User: A tyrosine on a target helix lies against both helices of my 69-residue minibinder. The target is KdsC, the 3-deoxy-D-manno-octulosonate 8-phosphate phosphatase from Cyclobacteriaceae.

Target sequence: MNHFNINYKEVLSKAKDIKLIVTDLDGVLTDGGIVLDDNGMEYKRFQVKDGQIIRFLRESGIKTGIITGRDVSVSKIRCEQMGVDFHLHGVNDKWPTLLSIITEMGLKTNQVAYIGDDIIDMELLSHAGFSAAPADAIFYIKDKVDYVTLKKGGEGAFRELADLILYANENLPSSITSTAN

Starting binder: MTEEQINEVKIRVFFRMVQAFSEAMDARIARMQPGEDEYEVYRSVLRRVERDKLPAVLAEARAEVLAES

Predicted starting complex, target first:
Amino acid sequence: MNHFNINYKEVLSKAKDIKLIVTDLDGVLTDGGIVLDDNGMEYKRFQVKDGQIIRFLRESGIKTGIITGRDVSVSKIRCEQMGVDFHLHGVNDKWPTLLSIITEMGLKTNQVAYIGDDIIDMELLSHAGFSAAPADAIFYIKDKVDYVTLKKGGEGAFRELADLILYANENLPSSITSTAN
Amino acid sequence: MTEEQINEVKIRVFFRMVQAFSEAMDARIARMQPGEDEYEVYRSVLRRVERDKLPAVLAEARAEVLAES
């Protein structure tokens, strides 16, 4: 059961400012599993819905990126299929790398959402304007982020975050606020 | 309702509306035609979900919070 107390105004405020969503690959776009055959060929299972939303984000003024510590060809193929605005592989220092990118894009950290699931993501999560983790992320990661998705990694966690940001971006929460009274 | 109860209603409504939006997007994407504008599709889903779902979602959330007091 996902139990976190998010102040509605804080979630809305953070989500409305987002212009870039960056995600880890393994454990977010996948379930973190690595499948190998006898020849050492690596396979991954991706969720179609995560890719479907990329064009909608872009057309709504929200860019996407992927930063992963691993450097494997199947991951690069999927990133190209998804059509994200950037993808970087083999990155140990995720936060300094992202900071450089967002500076060139003219973005502030409060305009960046990040979703990650493991220790390598901790520094980046601590700096992101809106931080998230999948339902099955490591316990102490989940305690530190702004939002824990209901979906697990590889089961639509990225899509859930994207939908939340898209929903918040058009000021619909103000309609909710008005009618809740 | 107290400020705490009102805030709880807003939280429930927000996340339930996000779920309704997600479901509606899935259904709409499945029947998208070539040449349709992604931004206009997204906007139309938002408006339809607010019109069609918000009243019931709000009423249910209010009833739940009041019953829990």

What surrounds that tyrosine?

Expert: It is the target's Y167, in a largely helical site with the nonpolar L164, L166 and F56 and the charged R159, D163 and E170. Every structure and binding verdict here comes from computation, not experiment. Each mutant is compared with the current lead, initially your starting binder.

User: What does L46A do in the binder's second helix?

Expert: It is predicted to be harmful. L46 rests against the target's Y167, E170 and L172, whereas alanine keeps no consistent contact, probably because a methyl group cannot span the gap. The binder's Y42 also loses its packing against E170. Leucine stays.

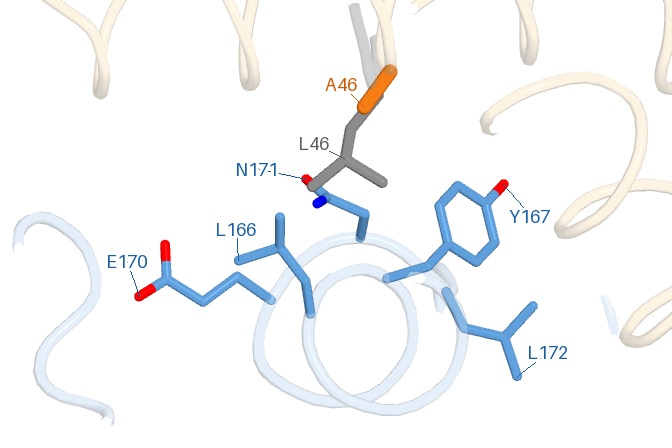
L46A near target L166, Y167, E170 and L172, with the old side chain gray, the new one orange and target residues blue. In every panel, a dashed line is a polar contact in that particular model; the text follows the consensus of the predictions, so the two can differ.

User: And F14E, in the first helix?

Expert: Computed binding goes down. The phenylalanine sits among the target's Y8, V11, L164 and Y167, and glutamate gives these up for L12 alone. A carboxylate is costly to strip of water, so it likely suits this greasy pocket poorly. The mutation is dropped.

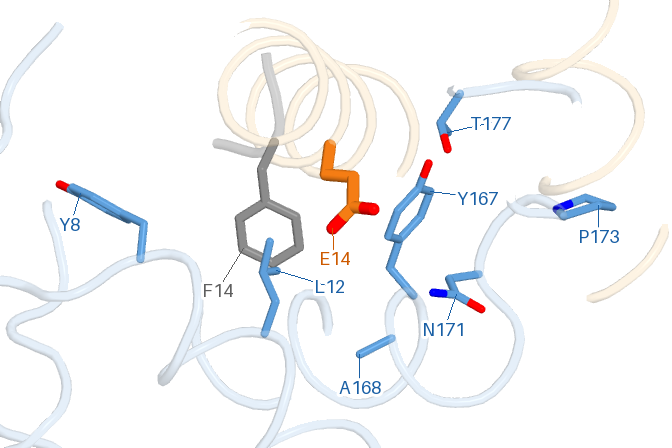
F14E with target Y8, L12, Y167 and A168.

User: How does M25Q fare, further along that helix?

Expert: It is a large predicted loss and is not kept. M25 lies against the target's F56, but with glutamine the binder cannot be placed reliably, leaving no new contacts to interpret. The two side chains are similar in length, which suggests that methionine's nonpolar character matters.

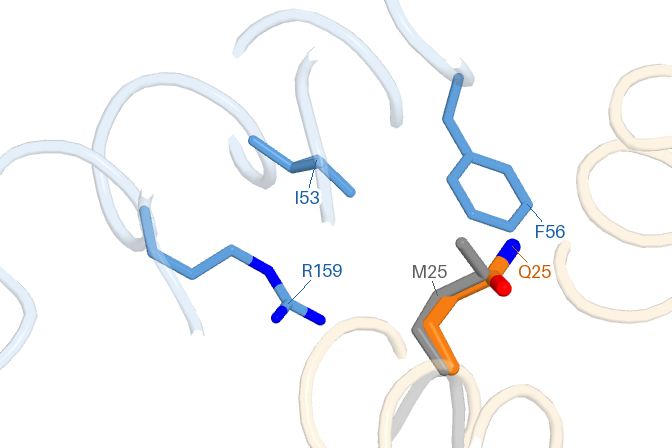
M25Q laid onto the earlier design's pose, beside target I53, F56 and R159.

User: What about V18Q?

Expert: It is predicted to destabilize the complex strongly. Valine nestles against the target's D163, L164 and Y167. Glutamine keeps L164 and donates a hydrogen bond to the backbone of target E160, but leaves D163 and Y167. The new bond apparently cannot replace a compact hydrophobic fit, so V18 remains.

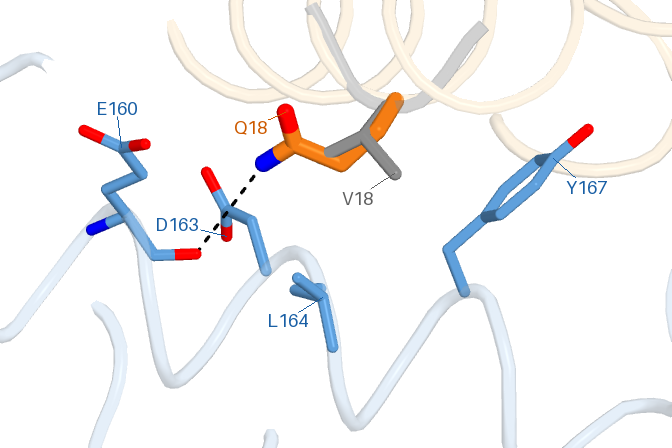
V18Q among target E160, D163, L164 and Y167.

User: What happens next door with M17V?

Expert: Computed binding falls sharply, and methionine is retained. Both residues touch the target's Y167, so the contacts do not explain the drop. Possibly the short, branched valine covers the ring less well, or is less comfortable in a helix.

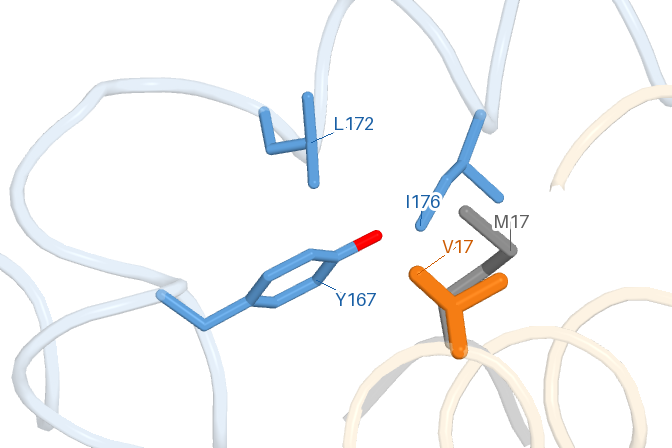
M17V beside target Y167, L172 and I176.

User: And S22R?

Expert: It is predicted to be very harmful. The serine sits against the target's D163 and hydrogen-bonds to it, while the arginine mutant yields no trustworthy bound arrangement. Arginine can pair with aspartate in principle, but there may be too little room here, and the target's positive R159 is nearby. S22 stays.

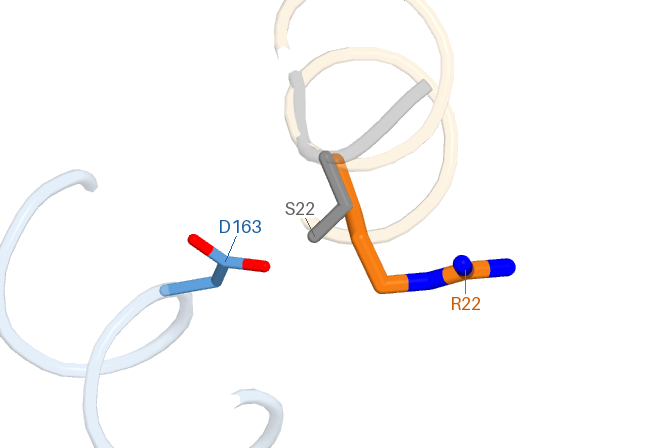
S22R next to target D163.

User: What does I11Q do, toward the binder's N-terminus?

Expert: It brings a predicted gain. Isoleucine touches only the target's Y8, while glutamine keeps Y8 and reaches F4 in the target's N-terminal loop. The binder's F15 now meets F4 too. A longer, flexible side chain plausibly helps draw this loop against the helix. The I11Q mutant becomes the current lead.

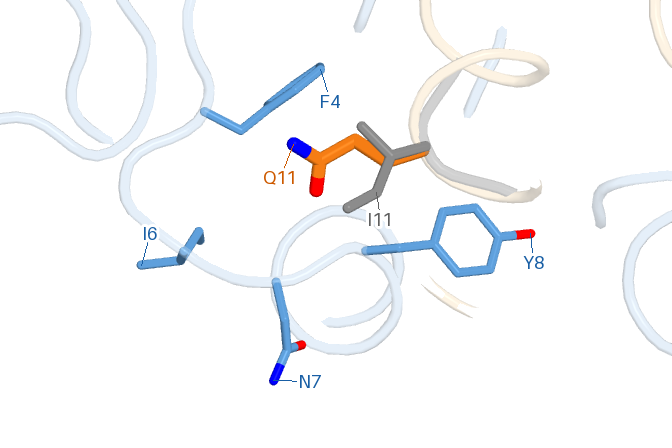
I11Q with target F4, I6, N7 and Y8.

User: What if K10Q is added to that?

Expert: It is predicted to be harmless, with no real benefit. Lysine touches the target's Y8, I176 and T177, and glutamine touches Y8 and A180. The lysine forms no salt bridge with the target, which may be why its charge is dispensable. The current lead keeps K10.

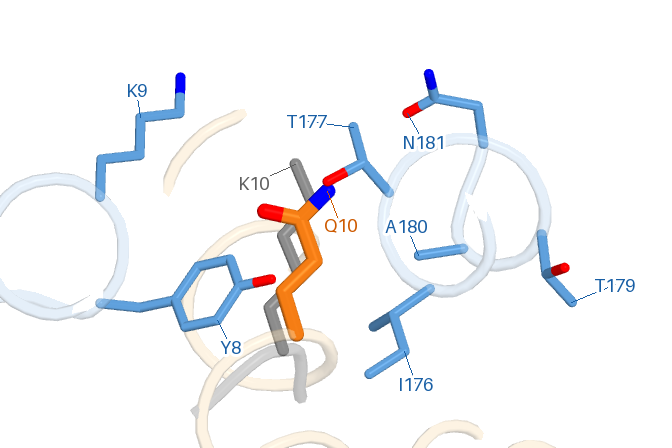
K10Q near target Y8, I176, T177 and A180.

User: And F15H?

Expert: Computed binding is essentially unchanged. Phenylalanine contacts the target's F4, Y147 and L150, while the smaller, more polar histidine holds only F4. That remaining ring contact may be enough in this setting. The mutation is not carried forward.

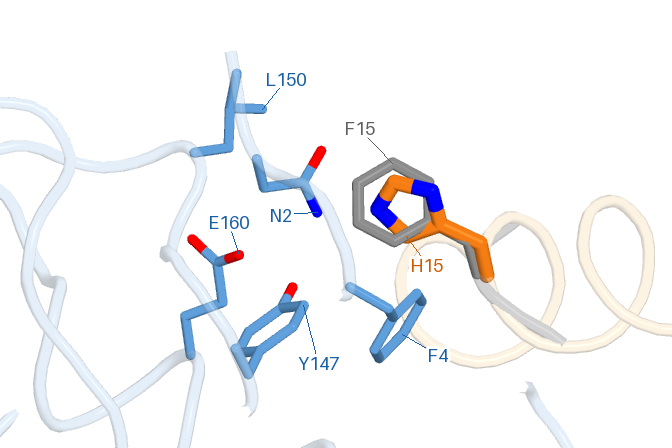
F15H with target F4, Y147 and L150.

User: How does M25H compare with the current lead?

Expert: It is predicted to destabilize the complex greatly. Histidine still touches the target's F56, as methionine does, although the binder's F14 loses target L164. Taken with M25Q, this suggests that F56 favors a pliable, nonpolar partner over a polar one. M25 is kept.

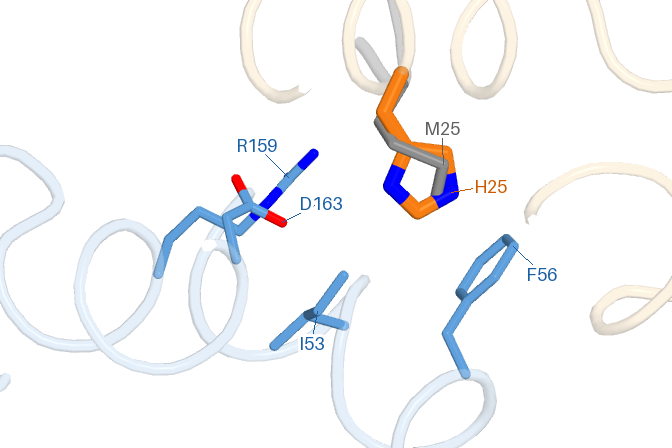
M25H beside target I53, F56, R159 and D163.

User: What about F14W?

Expert: The result is a large predicted loss. In the current lead, F14 is surrounded by the target's F4, Y8, V11, L12, L164, Y167, A168 and L172, and tryptophan keeps all but A168. Elsewhere, the binder's S22 loses its packing against target D163, and binder E38 comes near the like-charged target E59. The bulkier ring may shift the binder's seating, though the contacts alone hardly explain so big a drop. It is discarded.

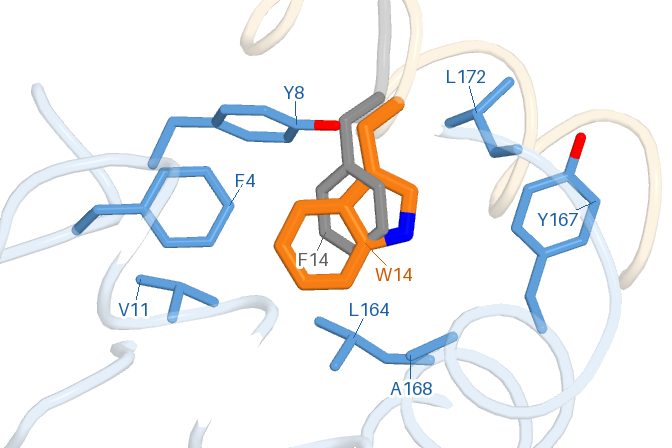
F14W among target F4, Y8, V11, L164, Y167, A168 and L172.

User: Back on the second helix, what does L46M do?

Expert: It is predicted to be harmless. Methionine preserves leucine's contacts with the target's Y167 and E170 and adds L166, while small gains and losses occur elsewhere. Alongside L46A, this suggests that the position needs nonpolar reach more than an exact shape. With no clear advantage, leucine stays.

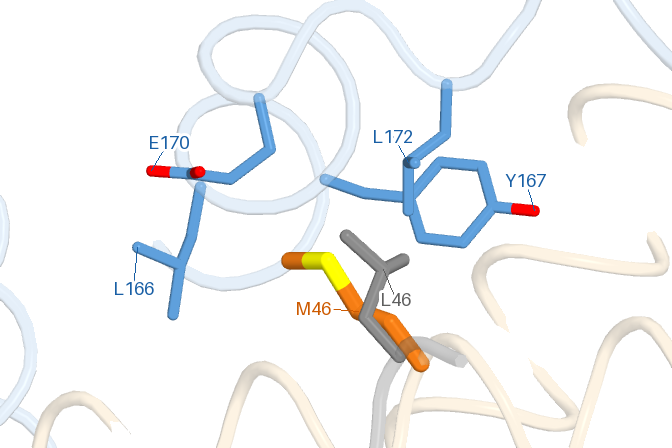
L46M with target L166, Y167, E170 and L172.

User: And L54V?

Expert: Computed binding holds about steady. Leucine touches the target's P173 and I176, whereas the shorter valine only grazes S175. Losing those contacts costs so little that the position is probably peripheral. The current lead is unchanged.

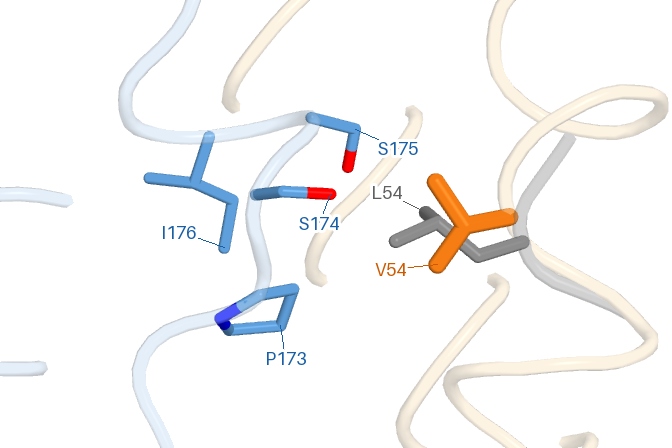
L54V near target P173, S175 and I176.

User: What does F14L do?

Expert: It is predicted to stabilize the complex. Leucine gives up the target's L12 and A168 but retains F4, Y8, V11, L164, Y167 and L172. New hydrogen bonds run from the binder's N7 to the backbone of target Y8, and from the binder's Q11 to target N2, although the binder's F15, S22 and R43 each lose some packing.

Given the glutamate and tryptophan results, the pocket seems to prefer a hydrophobic side chain of moderate size, perhaps because the target's N-terminal loop can then settle closer. The current lead is now I11Q+F14L.

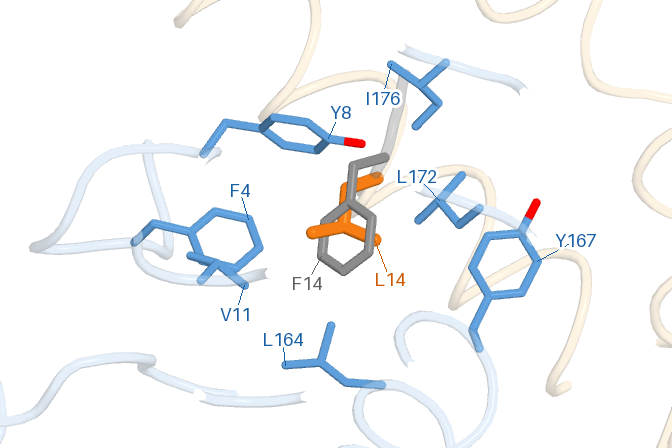
F14L among target F4, Y8, V11, L164, Y167 and L172.

User: How does F15H fare on this background?

Expert: Here it is predicted to be harmful. Phenylalanine touches the target's H3, Y147 and L150, while histidine keeps H3, picks up F4 and leaves the other two. The binder's N7 also loses its hydrogen bond to the backbone of target Y8, and binder L14 loses Y8 itself. The earlier lead lacked that bond, which may explain why it tolerated the same mutation. F15 stays.

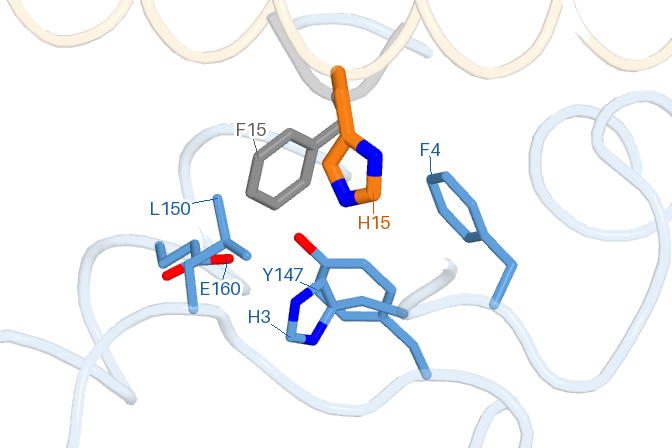
F15H with target H3, F4, Y147 and L150.

User: And K10Q on the same background?

Expert: It again gives neither a predicted gain nor a loss. Lysine and glutamine both touch the target's Y8, I176 and A180, so their nonpolar stems probably matter more than their tips. K10 is retained.

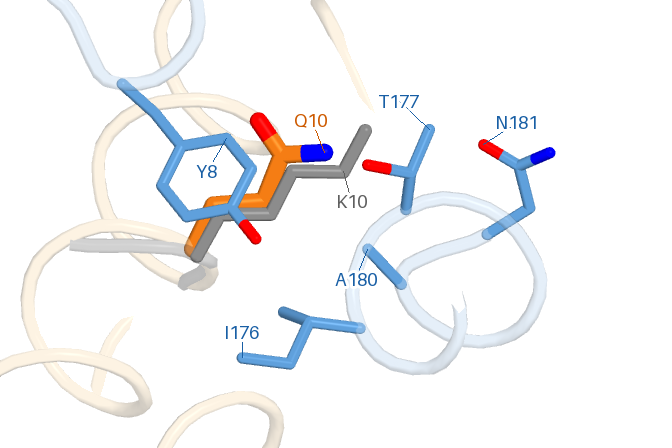
K10Q near target Y8, I176 and A180.

User: Which design comes out best overall?

Expert: It is I11Q+F14L, whose computed binding is far better than the starting binder's, with a confidently predicted interface.

Final binder: MTEEQINEVKQRVLFRMVQAFSEAMDARIARMQPGEDEYEVYRSVLRRVERDKLPAVLAEARAEVLAES

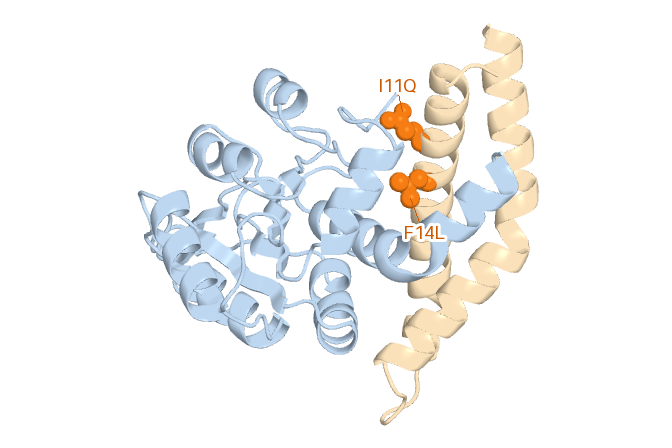
The final complex, with the target pale blue, the binder pale orange and the side chains of I11Q+F14L as orange spheres.

User: So what does this target want from a binder?

Expert: The predictions favor a nonpolar stripe along the first helix. At binder position 14, leucine suits the pocket between the target's Y8, V11, L164 and Y167 better than phenylalanine, while glutamate and tryptophan are disfavored. M17 and a compact V18 cover target Y167, and M25 meets target F56. From the second helix, position 46 needs the reach of leucine or methionine to touch Y167 and E170.

Polar residues are favored in particular places: the small S22 bonding to target D163, and Q11 at the target's N-terminal loop. Beside Q11 and L14, phenylalanine is preferred to histidine at position 15. The modelled salt bridges from binder D26 to target K49 and R159, and from binder R43 to target E170, are untested by mutation. Positions 10 and 54 tolerate the swaps tried.

The predictions argue against polar side chains at 14, 18 and 25, extra bulk at 14 and 22, and shortened side chains at 17 and 46.